The target was mitochondrial glutaredoxin-related protein 5 from Arthropoda.

Target sequence: MNILGRIIRHQGNLPVKCLANYTHFYCTSPPVSNQIQDMVKKNKVVVFMKGNPEAPRCGFSNAVVQVMRMHGIKSDVAQYYDVLSDESLRQGIKEYSNWPTIPQVFINGEFVGGCDIMLQMHQNGELIEEFKKVGISSALLGKNTENEDTKK

Starting minibinder: SSEEEEEILRHFLALKRAFEEIMNNPGPDPDMADLPPEVLELLRQMMERMIEENPELFKKFLRRQ

Predicted starting complex, target first:
């Protein structure tokens, strides 16, 4: 192609953005990016991990799965994707979220964090609130987290 | 309840396994955070908190070991 084709492919420059619909930006934001957008919006909780919830393939992914289980998020409520089975997904999710590591957790279509952030939010109670915002009642919400005077 | 205690132990043991997997697989991983010690510390804190919140449960569990 002449100048326009080179600019789109080579320099990442975009013609007037008709919204997020750029052909070379298209080419630099391939169908994987659109696929990922559909994935993270399909379920209230979406996790990209190494392996699956029954057989995590790394300790970081395993830790996130266990946090989800502690909150009572069953594997049929959260959608899990194994990035080891799809290299374009593995790389694409890092670009989509602008986060360099796996696992990655999305709640209501928004990136929340990876392993360390999920553990931090679990420890400080923020994860319960994030689930509550999307209509998910964490199993920990009504448990001993309110360990005050029995007030009964 | 006994069922609740079993669930707590199940979660603790799963966290312990995740901790050990990270410790035993230290090799570079292009998808791994550069901060394994940070994740390990968080996991340790989570497990310690579970013990602190359930002292009699873990006292019984350790005796069975």
């Amino acid at each position: 192609m002449n100048i326009l084709g080179r600019i789109i492919r080579h320099q990442g420059n975009l013609p007037v953005k008709c919204l997020a619909n750029y052909t070379h930006f298209y080419c630099t934001s391939p169908p994987v990016s659109n696929q990922i957008q559909d994935m993270v919006k399909k379920n209230k909780v979406v996790v990209f991990m190494k392996g699956n919830p029954e057989a995590p393939r790394c300790g970081f992914s395993n830790a996130v799965v266990q946090v989800m289980r502690m909150h009572g998020i069953k594997s049929d409520v959260a959608q899990y994707y194994d990035v080891l089975s799809d290299e374009s997904l593995r790389q694409g999710i890092k670009e989509y979220s602008n986060w360099p590591t796996i696992p990655q957790v999305f709640i209501n279509g928004e990136f929340v964090g990876g392993c360390d952030i999920m553990l931090q939010m679990h420890q400080n109670g923020e994860l319960i609130e994030e689930f509550k915002k999307v209509g998910i009642s964490s199993a920990l919400l009504g448990k001993n987290t309110e360990n005050e005077d029995t007030k009964k | 309840s006994s069922e609740e205690e079993e669930e707590i132990l199940r979660h603790f043991l799963a966290l312990k396994r995740a901790f050990e997997e990270i410790m035993n697989n230290p090799g570079p991983d292009p998808d791994m955070a550069d901060l394994p010690p940070e994740v390990l510390e968080l996991l340790r804190q989570m497990m310690e908190r579970m013990i602190e919140e359930n002292p009699e449960l873990f006292k019984k569990f350790l005796r069975r070991q």

All structures and binding effects here are model predictions, so experiments might show something different.

## Candidate 1

Binding was evaluated for L15E + D29N + R49D, which was predicted to hurt it badly. In the starting binder, L15 lay against target M70, D29 formed a salt bridge with target K50, and R49 hydrogen-bonded to the backbone of target Q123. The mutant could not be placed reliably on the target. A new charge beside methionine and a missing charge beside lysine were both plausible causes.

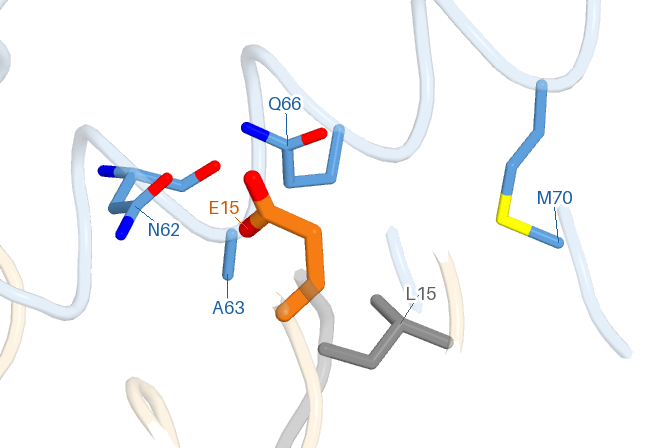
L15E overlaid on the earlier pose, with the old side chain gray, the new one orange, and target N62, A63, Q66 and M70 blue. In every panel, a dashed line is a polar contact in that particular model; some don't hold up in repeat predictions, and the text doesn't count them.

## Candidate 2

For L15K + L42K + M50R, the predicted verdict was a large loss. Binder L15 and M50 had both touched target M70, while L42 rested on target L119 and Q120. No convincing complex emerged, probably because three nonpolar contacts were handed to charged side chains, which are costly to bury.

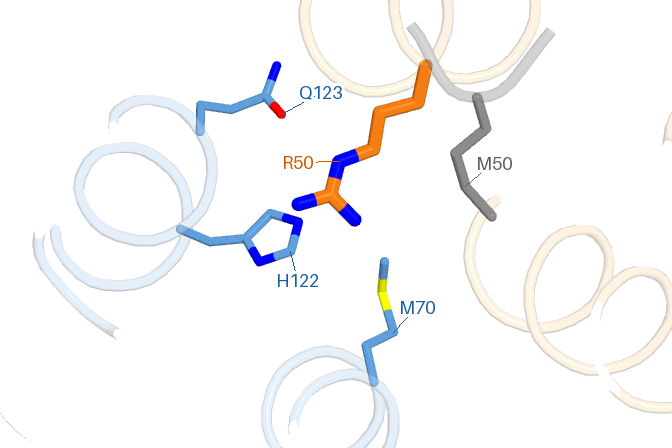
M50R overlaid on the earlier pose, with target M70, H122 and Q123.

## Candidate 3

Applied to the baseline, A33Q + V39K + M46S strongly disfavored predicted binding. Binder V39 had packed against target F60, C115 and D116, whereas lysine made only a salt bridge to D116. Binder M46 had reached target L119, H122 and Q123, and serine kept only Q123.

The binder shifted, and its P36 and L42 lost target F60 and L119, respectively. New contacts, including binder Q33 against target T101, apparently could not replace that hydrophobic packing.

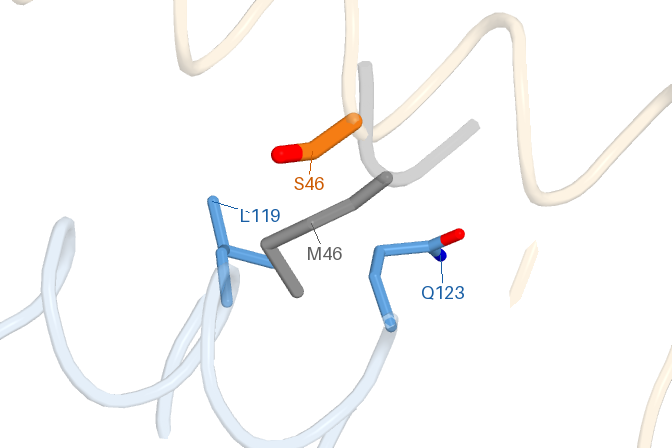
M46S with target L119 and Q123, the old binder overlaid on the new pose.

## Candidate 4

Q45F + M50I hurt modelled binding severely. Binder F45 only grazed target Q123, as the glutamine had, and I50 gave up most of methionine's contact with target M70. Binder R49 also lost its hydrogen bond to target Q123. The shorter, branched isoleucine may have lacked the necessary reach, while the aromatic ring added little in return.

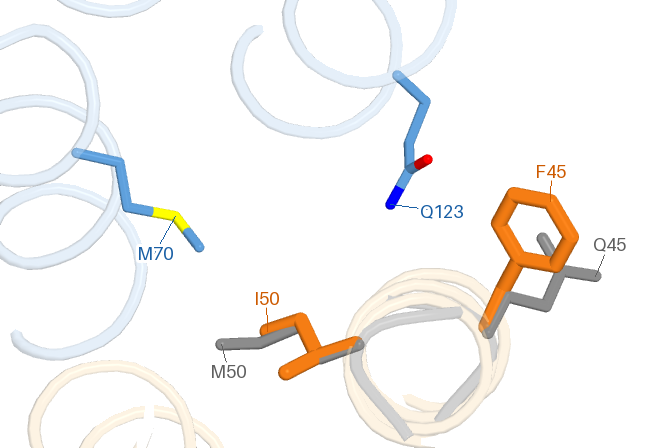
Q45F + M50I with target M70 and Q123, the old binder overlaid on the new pose.

## Candidate 5

D29E + D31P + M32D came out as a large predicted loss, with no dependable pose. In the binder's loop, D29 had paired with target K50 and M32 had covered target F60. Binder D31 had formed salt bridges with target K50, R90 and K94, plus a backbone hydrogen bond with target I102. Proline has neither a charge nor a backbone NH, and aspartate is a poor partner for an aromatic face, so either could have unseated the loop.

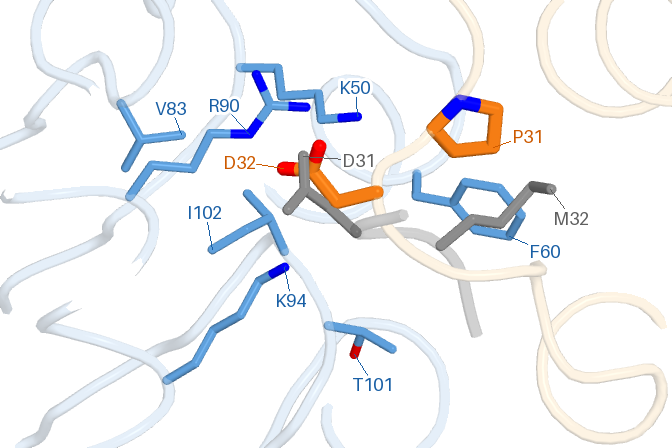
D31P + M32D overlaid on the earlier pose, with target K50, F60, V83, R90, K94, T101 and I102.

## Candidate 6

On the same baseline, A18R + E21D + L42F heavily disfavored computed binding and left the pose uncertain. Binder A18 had sat against target N62 and A63, E21 had touched target G59 and hydrogen-bonded to N62, and L42 had met target L119 and Q120. Arginine and phenylalanine may have crowded their sites, and aspartate may have been too short for the hydrogen bond.

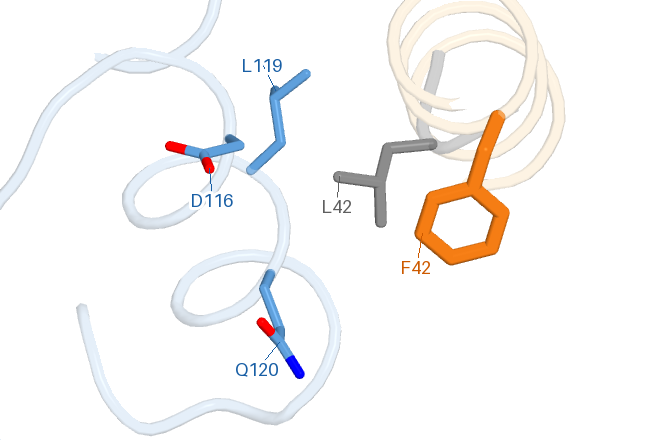
L42F with target D116, L119 and Q120.

## Candidate 7

When evaluated, L15Q + I22F + M46G greatly weakened predicted binding. The original binder residues had contacted target M70 (L15), G59 and F60 (I22), and L119, H122 and Q123 (M46). The mutant gave no trustworthy pose to compare. Glycine removed a well-connected side chain and could have loosened helix 2, though added polarity at 15 or bulk at 22 might have mattered as much.

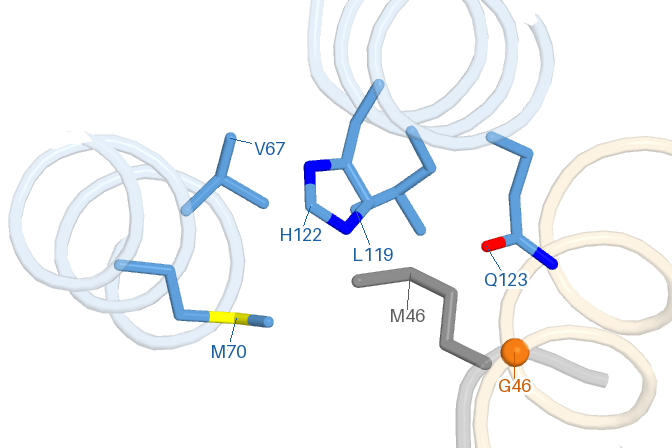
M46G overlaid on the earlier pose, with target V67, M70, L119, H122 and Q123.

## Candidate 8

The computed verdict on R17Y + P36I + L43N was a large loss, without a credible complex. Binder R17 had only brushed target N62, but P36 had leaned on target F60 and L43 on target L119. Polar asparagine seemed a poor match for that leucine, and replacing proline could also have changed the loop's shape.

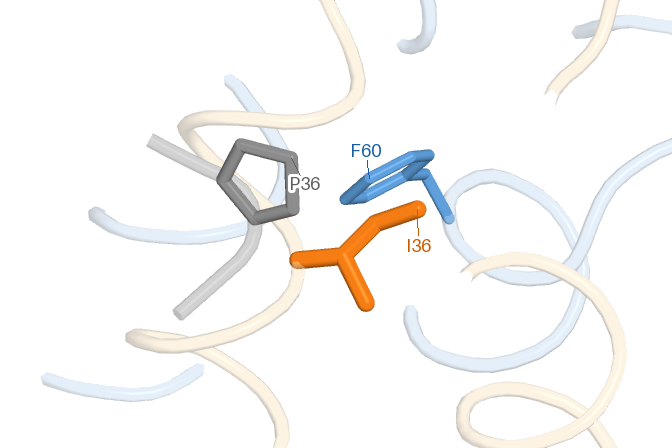
P36I overlaid on the earlier pose, with target F60.

## Candidate 9

Added to the baseline, H11K + A14L strongly disfavored modelled binding. On binder helix 1, H11 had lain against target R69 and M70, and A14 against target Q66. The mutant had no reliable placement. Lysine may have been repelled by the target arginine, or leucine may have been too large to let the helices meet.

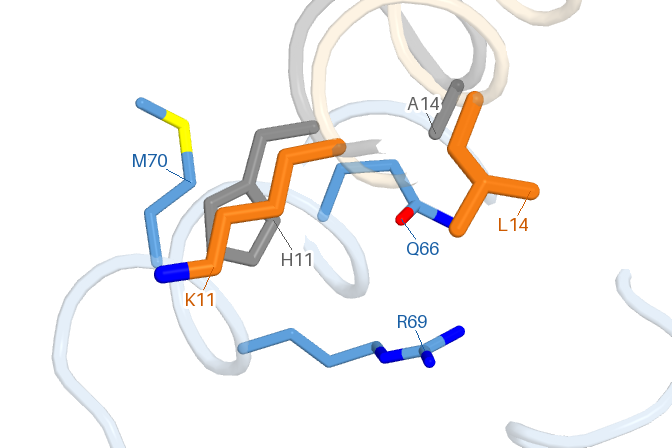
H11K + A14L with target Q66, R69 and M70.

## Candidate 10

Binding was evaluated for H11I + P30A + A33P, which was predicted to help. Binder I11 kept the contacts with target R69 and M70, and its nonpolar surface plausibly suited the methionine better. Nearby, binder E7 gained a salt bridge to target R69 and the A14 backbone hydrogen-bonded to target N62, although binder R10 brought a like charge near that arginine.

Neither new loop residue held a steady contact, and binder D31 lost its packing on target K94 and I102 and its backbone bond. The benefit could not be assigned to one mutation, and all three entered the baseline.

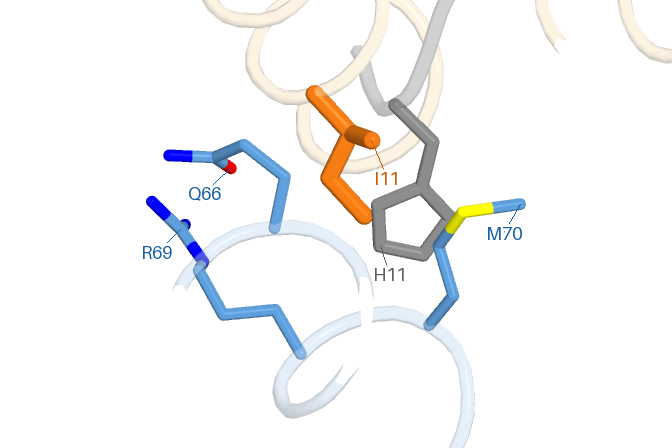
H11I with target Q66, R69 and M70.

## Candidate 11

A14H + P26Y + D29F registered a large predicted loss and no well-defined pose. Binder A14 had sat close to target N62 and Q66, D29 had paired with target K50 and R90, and P26 had lacked a stable partner. Histidine may have crowded position 14, as suspected for leucine, while phenylalanine could not form the salt bridges.

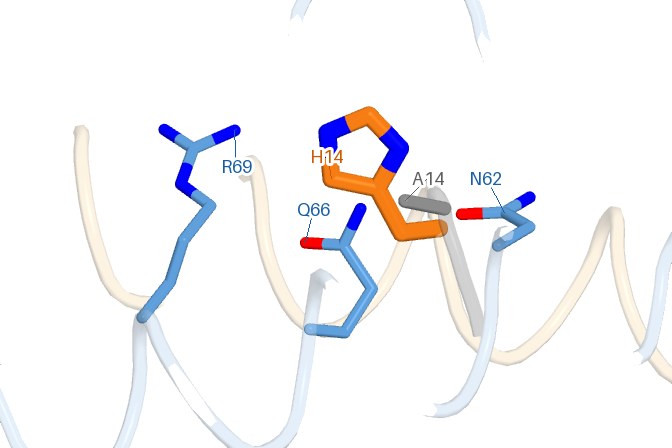
A14H overlaid on the earlier pose, with target N62, Q66 and R69.

## Candidate 12

Applied to the baseline, E4R + D31P sharply disfavored predicted binding, leaving the complex unresolved. Neither binder E4 nor D31 held a steady target contact in this comparison, so contacts did not explain the result. One possibility was that proline forced an unsuitable loop conformation.

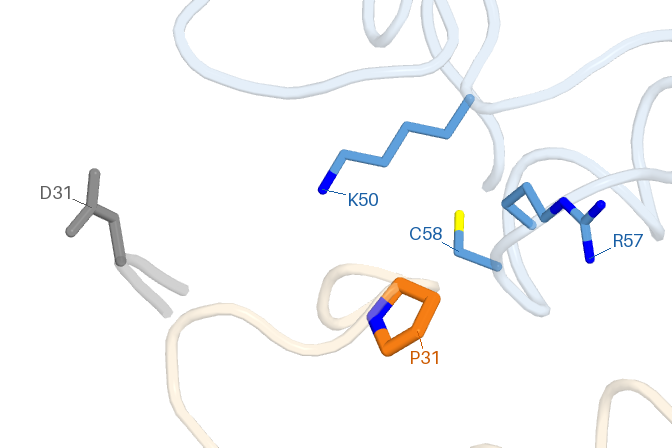
D31P overlaid on the earlier pose, with target K50, R57 and C58.

## Candidate 13

A14G + L42M helped modelled binding. Binder G14 gave up alanine's contact with target Q66 but kept the backbone hydrogen bond to target N62. Binder M42 retained target L119 and Q120 and also reached D116. In the loop, binder D31 recovered its packing on target K94 and I102 and its backbone bond to the latter.

Flexible methionine may have fitted the surface better, or glycine may have eased the approach of helix 1. Both mutations were carried into the baseline.

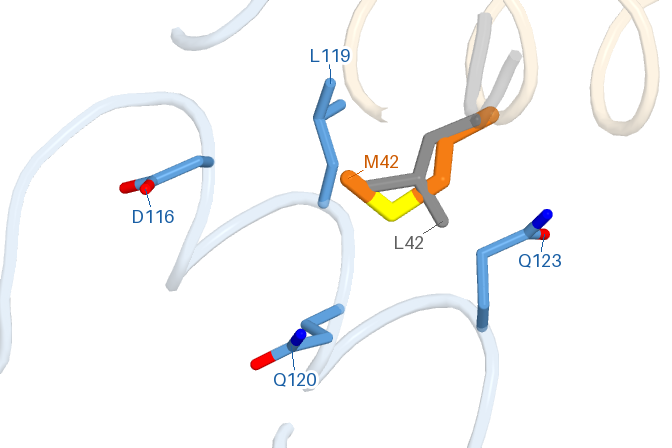
L42M with target D116, L119, Q120 and Q123.

## Candidate 14

For D31P + M42R, the predicted verdict was a heavy loss, with no reliable docking. Proline removed the binder acid that had paired with target K50, R90 and K94, and may have disturbed the backbone bond to target I102. Arginine at 42 could in principle have paired with target D116, but like the earlier lysine it probably suited target L119 poorly.

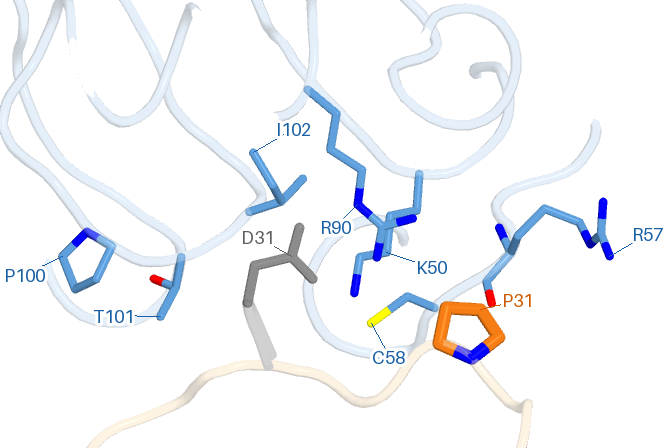
D31P overlaid on the earlier pose, with target K50, R57, C58, R90, P100, T101 and I102.

## Candidate 15

Against the baseline, E4R + N24A + E38R was about neutral for predicted binding. Binder positions 4 and 24 had no lasting contacts before or after, while R38 gained a salt bridge to target D116. Binder D29 picked up target K94, but D31 lost its bridges to target K50 and R90, so gains and losses may have cancelled.

These mutations were not kept. The tolerance of E4R here pointed to D31P as the likelier problem in candidate 12.

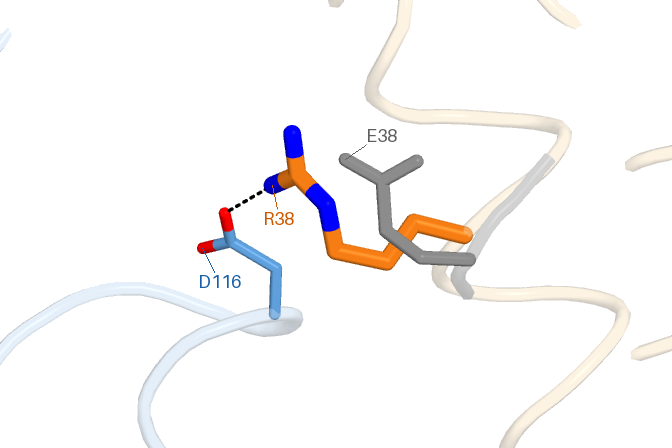
E38R with target D116.

## Candidate 16

On evaluation, A18L + E21D badly hurt computed binding and gave no dependable pose. Binder A18 had nestled against target G59, N62 and A63, with E21 hydrogen-bonding to the same asparagine. As in candidate 6, a larger residue at 18 came with a shorter acid at 21, so crowding could not be separated from loss of reach.

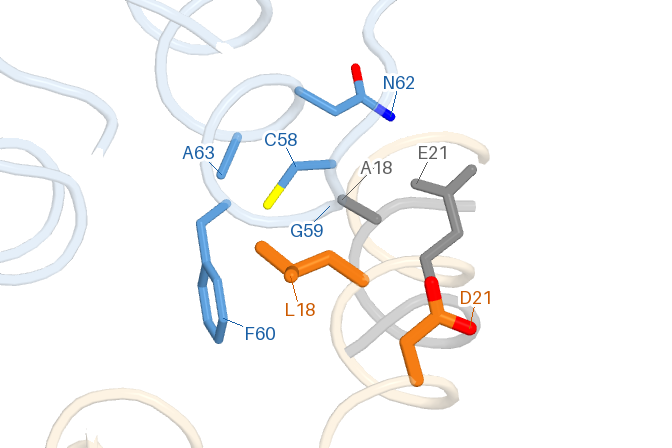
A18L + E21D with target C58, G59, F60, N62 and A63.

## Candidate 17

The verdict on E21Y + D31W was a predicted loss. Binder Y21 traded the hydrogen bond to target N62 for one to the backbone of target R57, and lay against target C58 and G59. Binder W31 touched only target P100, in place of three salt bridges and a backbone bond. Binder M32 and P33 also came off target F60, which suggested that the loop had borne much of the cost.

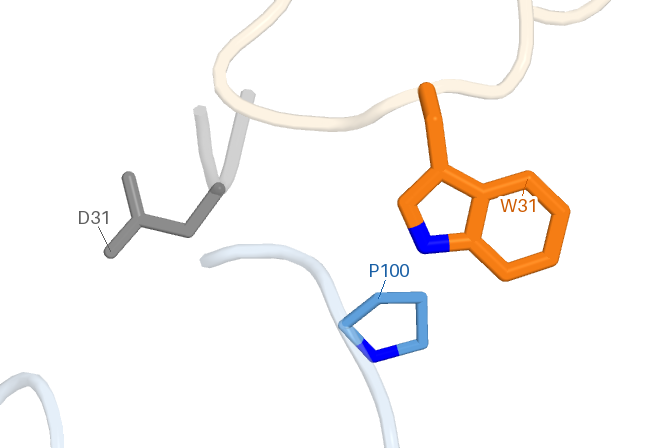
D31W with target P100, the old binder overlaid on the new pose.

## The best design and what the target wanted

Candidate 13 had the best predicted binding and differed from the start by H11I + A14G + P30A + A33P + L42M.

Final sequence: SSEEEEEILRIFLGLKRAFEEIMNNPGPDADMPDLPPEVLEMLRQMMERMIEENPELFKKFLRRQ

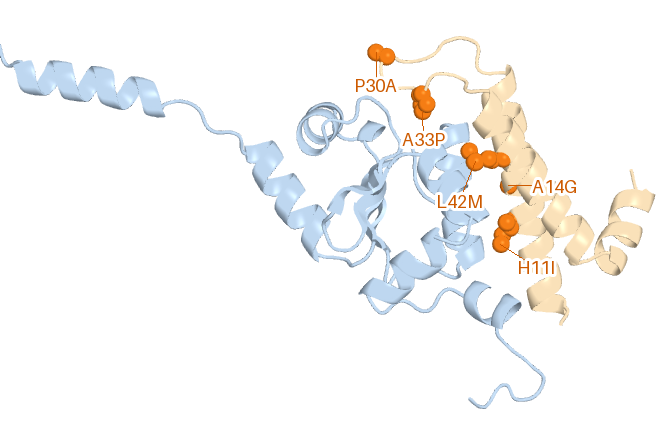
The final complex, with the target pale blue, the binder pale orange, and side chains that differ from the start as orange spheres.

Mutations always came in groups, so preferences at single positions remained inferences. The predictions favored nonpolar side chains over three target patches: binder I11, M46 and M50 on target M70; binder I22, M32, P33 and V39 on target F60; and binder M42, L43 and M46 on target L119. They also favored keeping leucine at binder position 15.

Near target N62, the models preferred glycine or alanine at binder position 14, alanine at 18 and a hydrogen-bonding glutamate at 21. Facing target K50, R90 and K94, they preferred an acidic binder loop with D29 and D31, the latter also bonding through its backbone to target I102.

The predictions argued against bulk at binder positions 14 and 18, proline at 31, removing the loop's acids, shortening M46 or M50, and putting charged or polar residues on the hydrophobic patches, even where that created a salt bridge.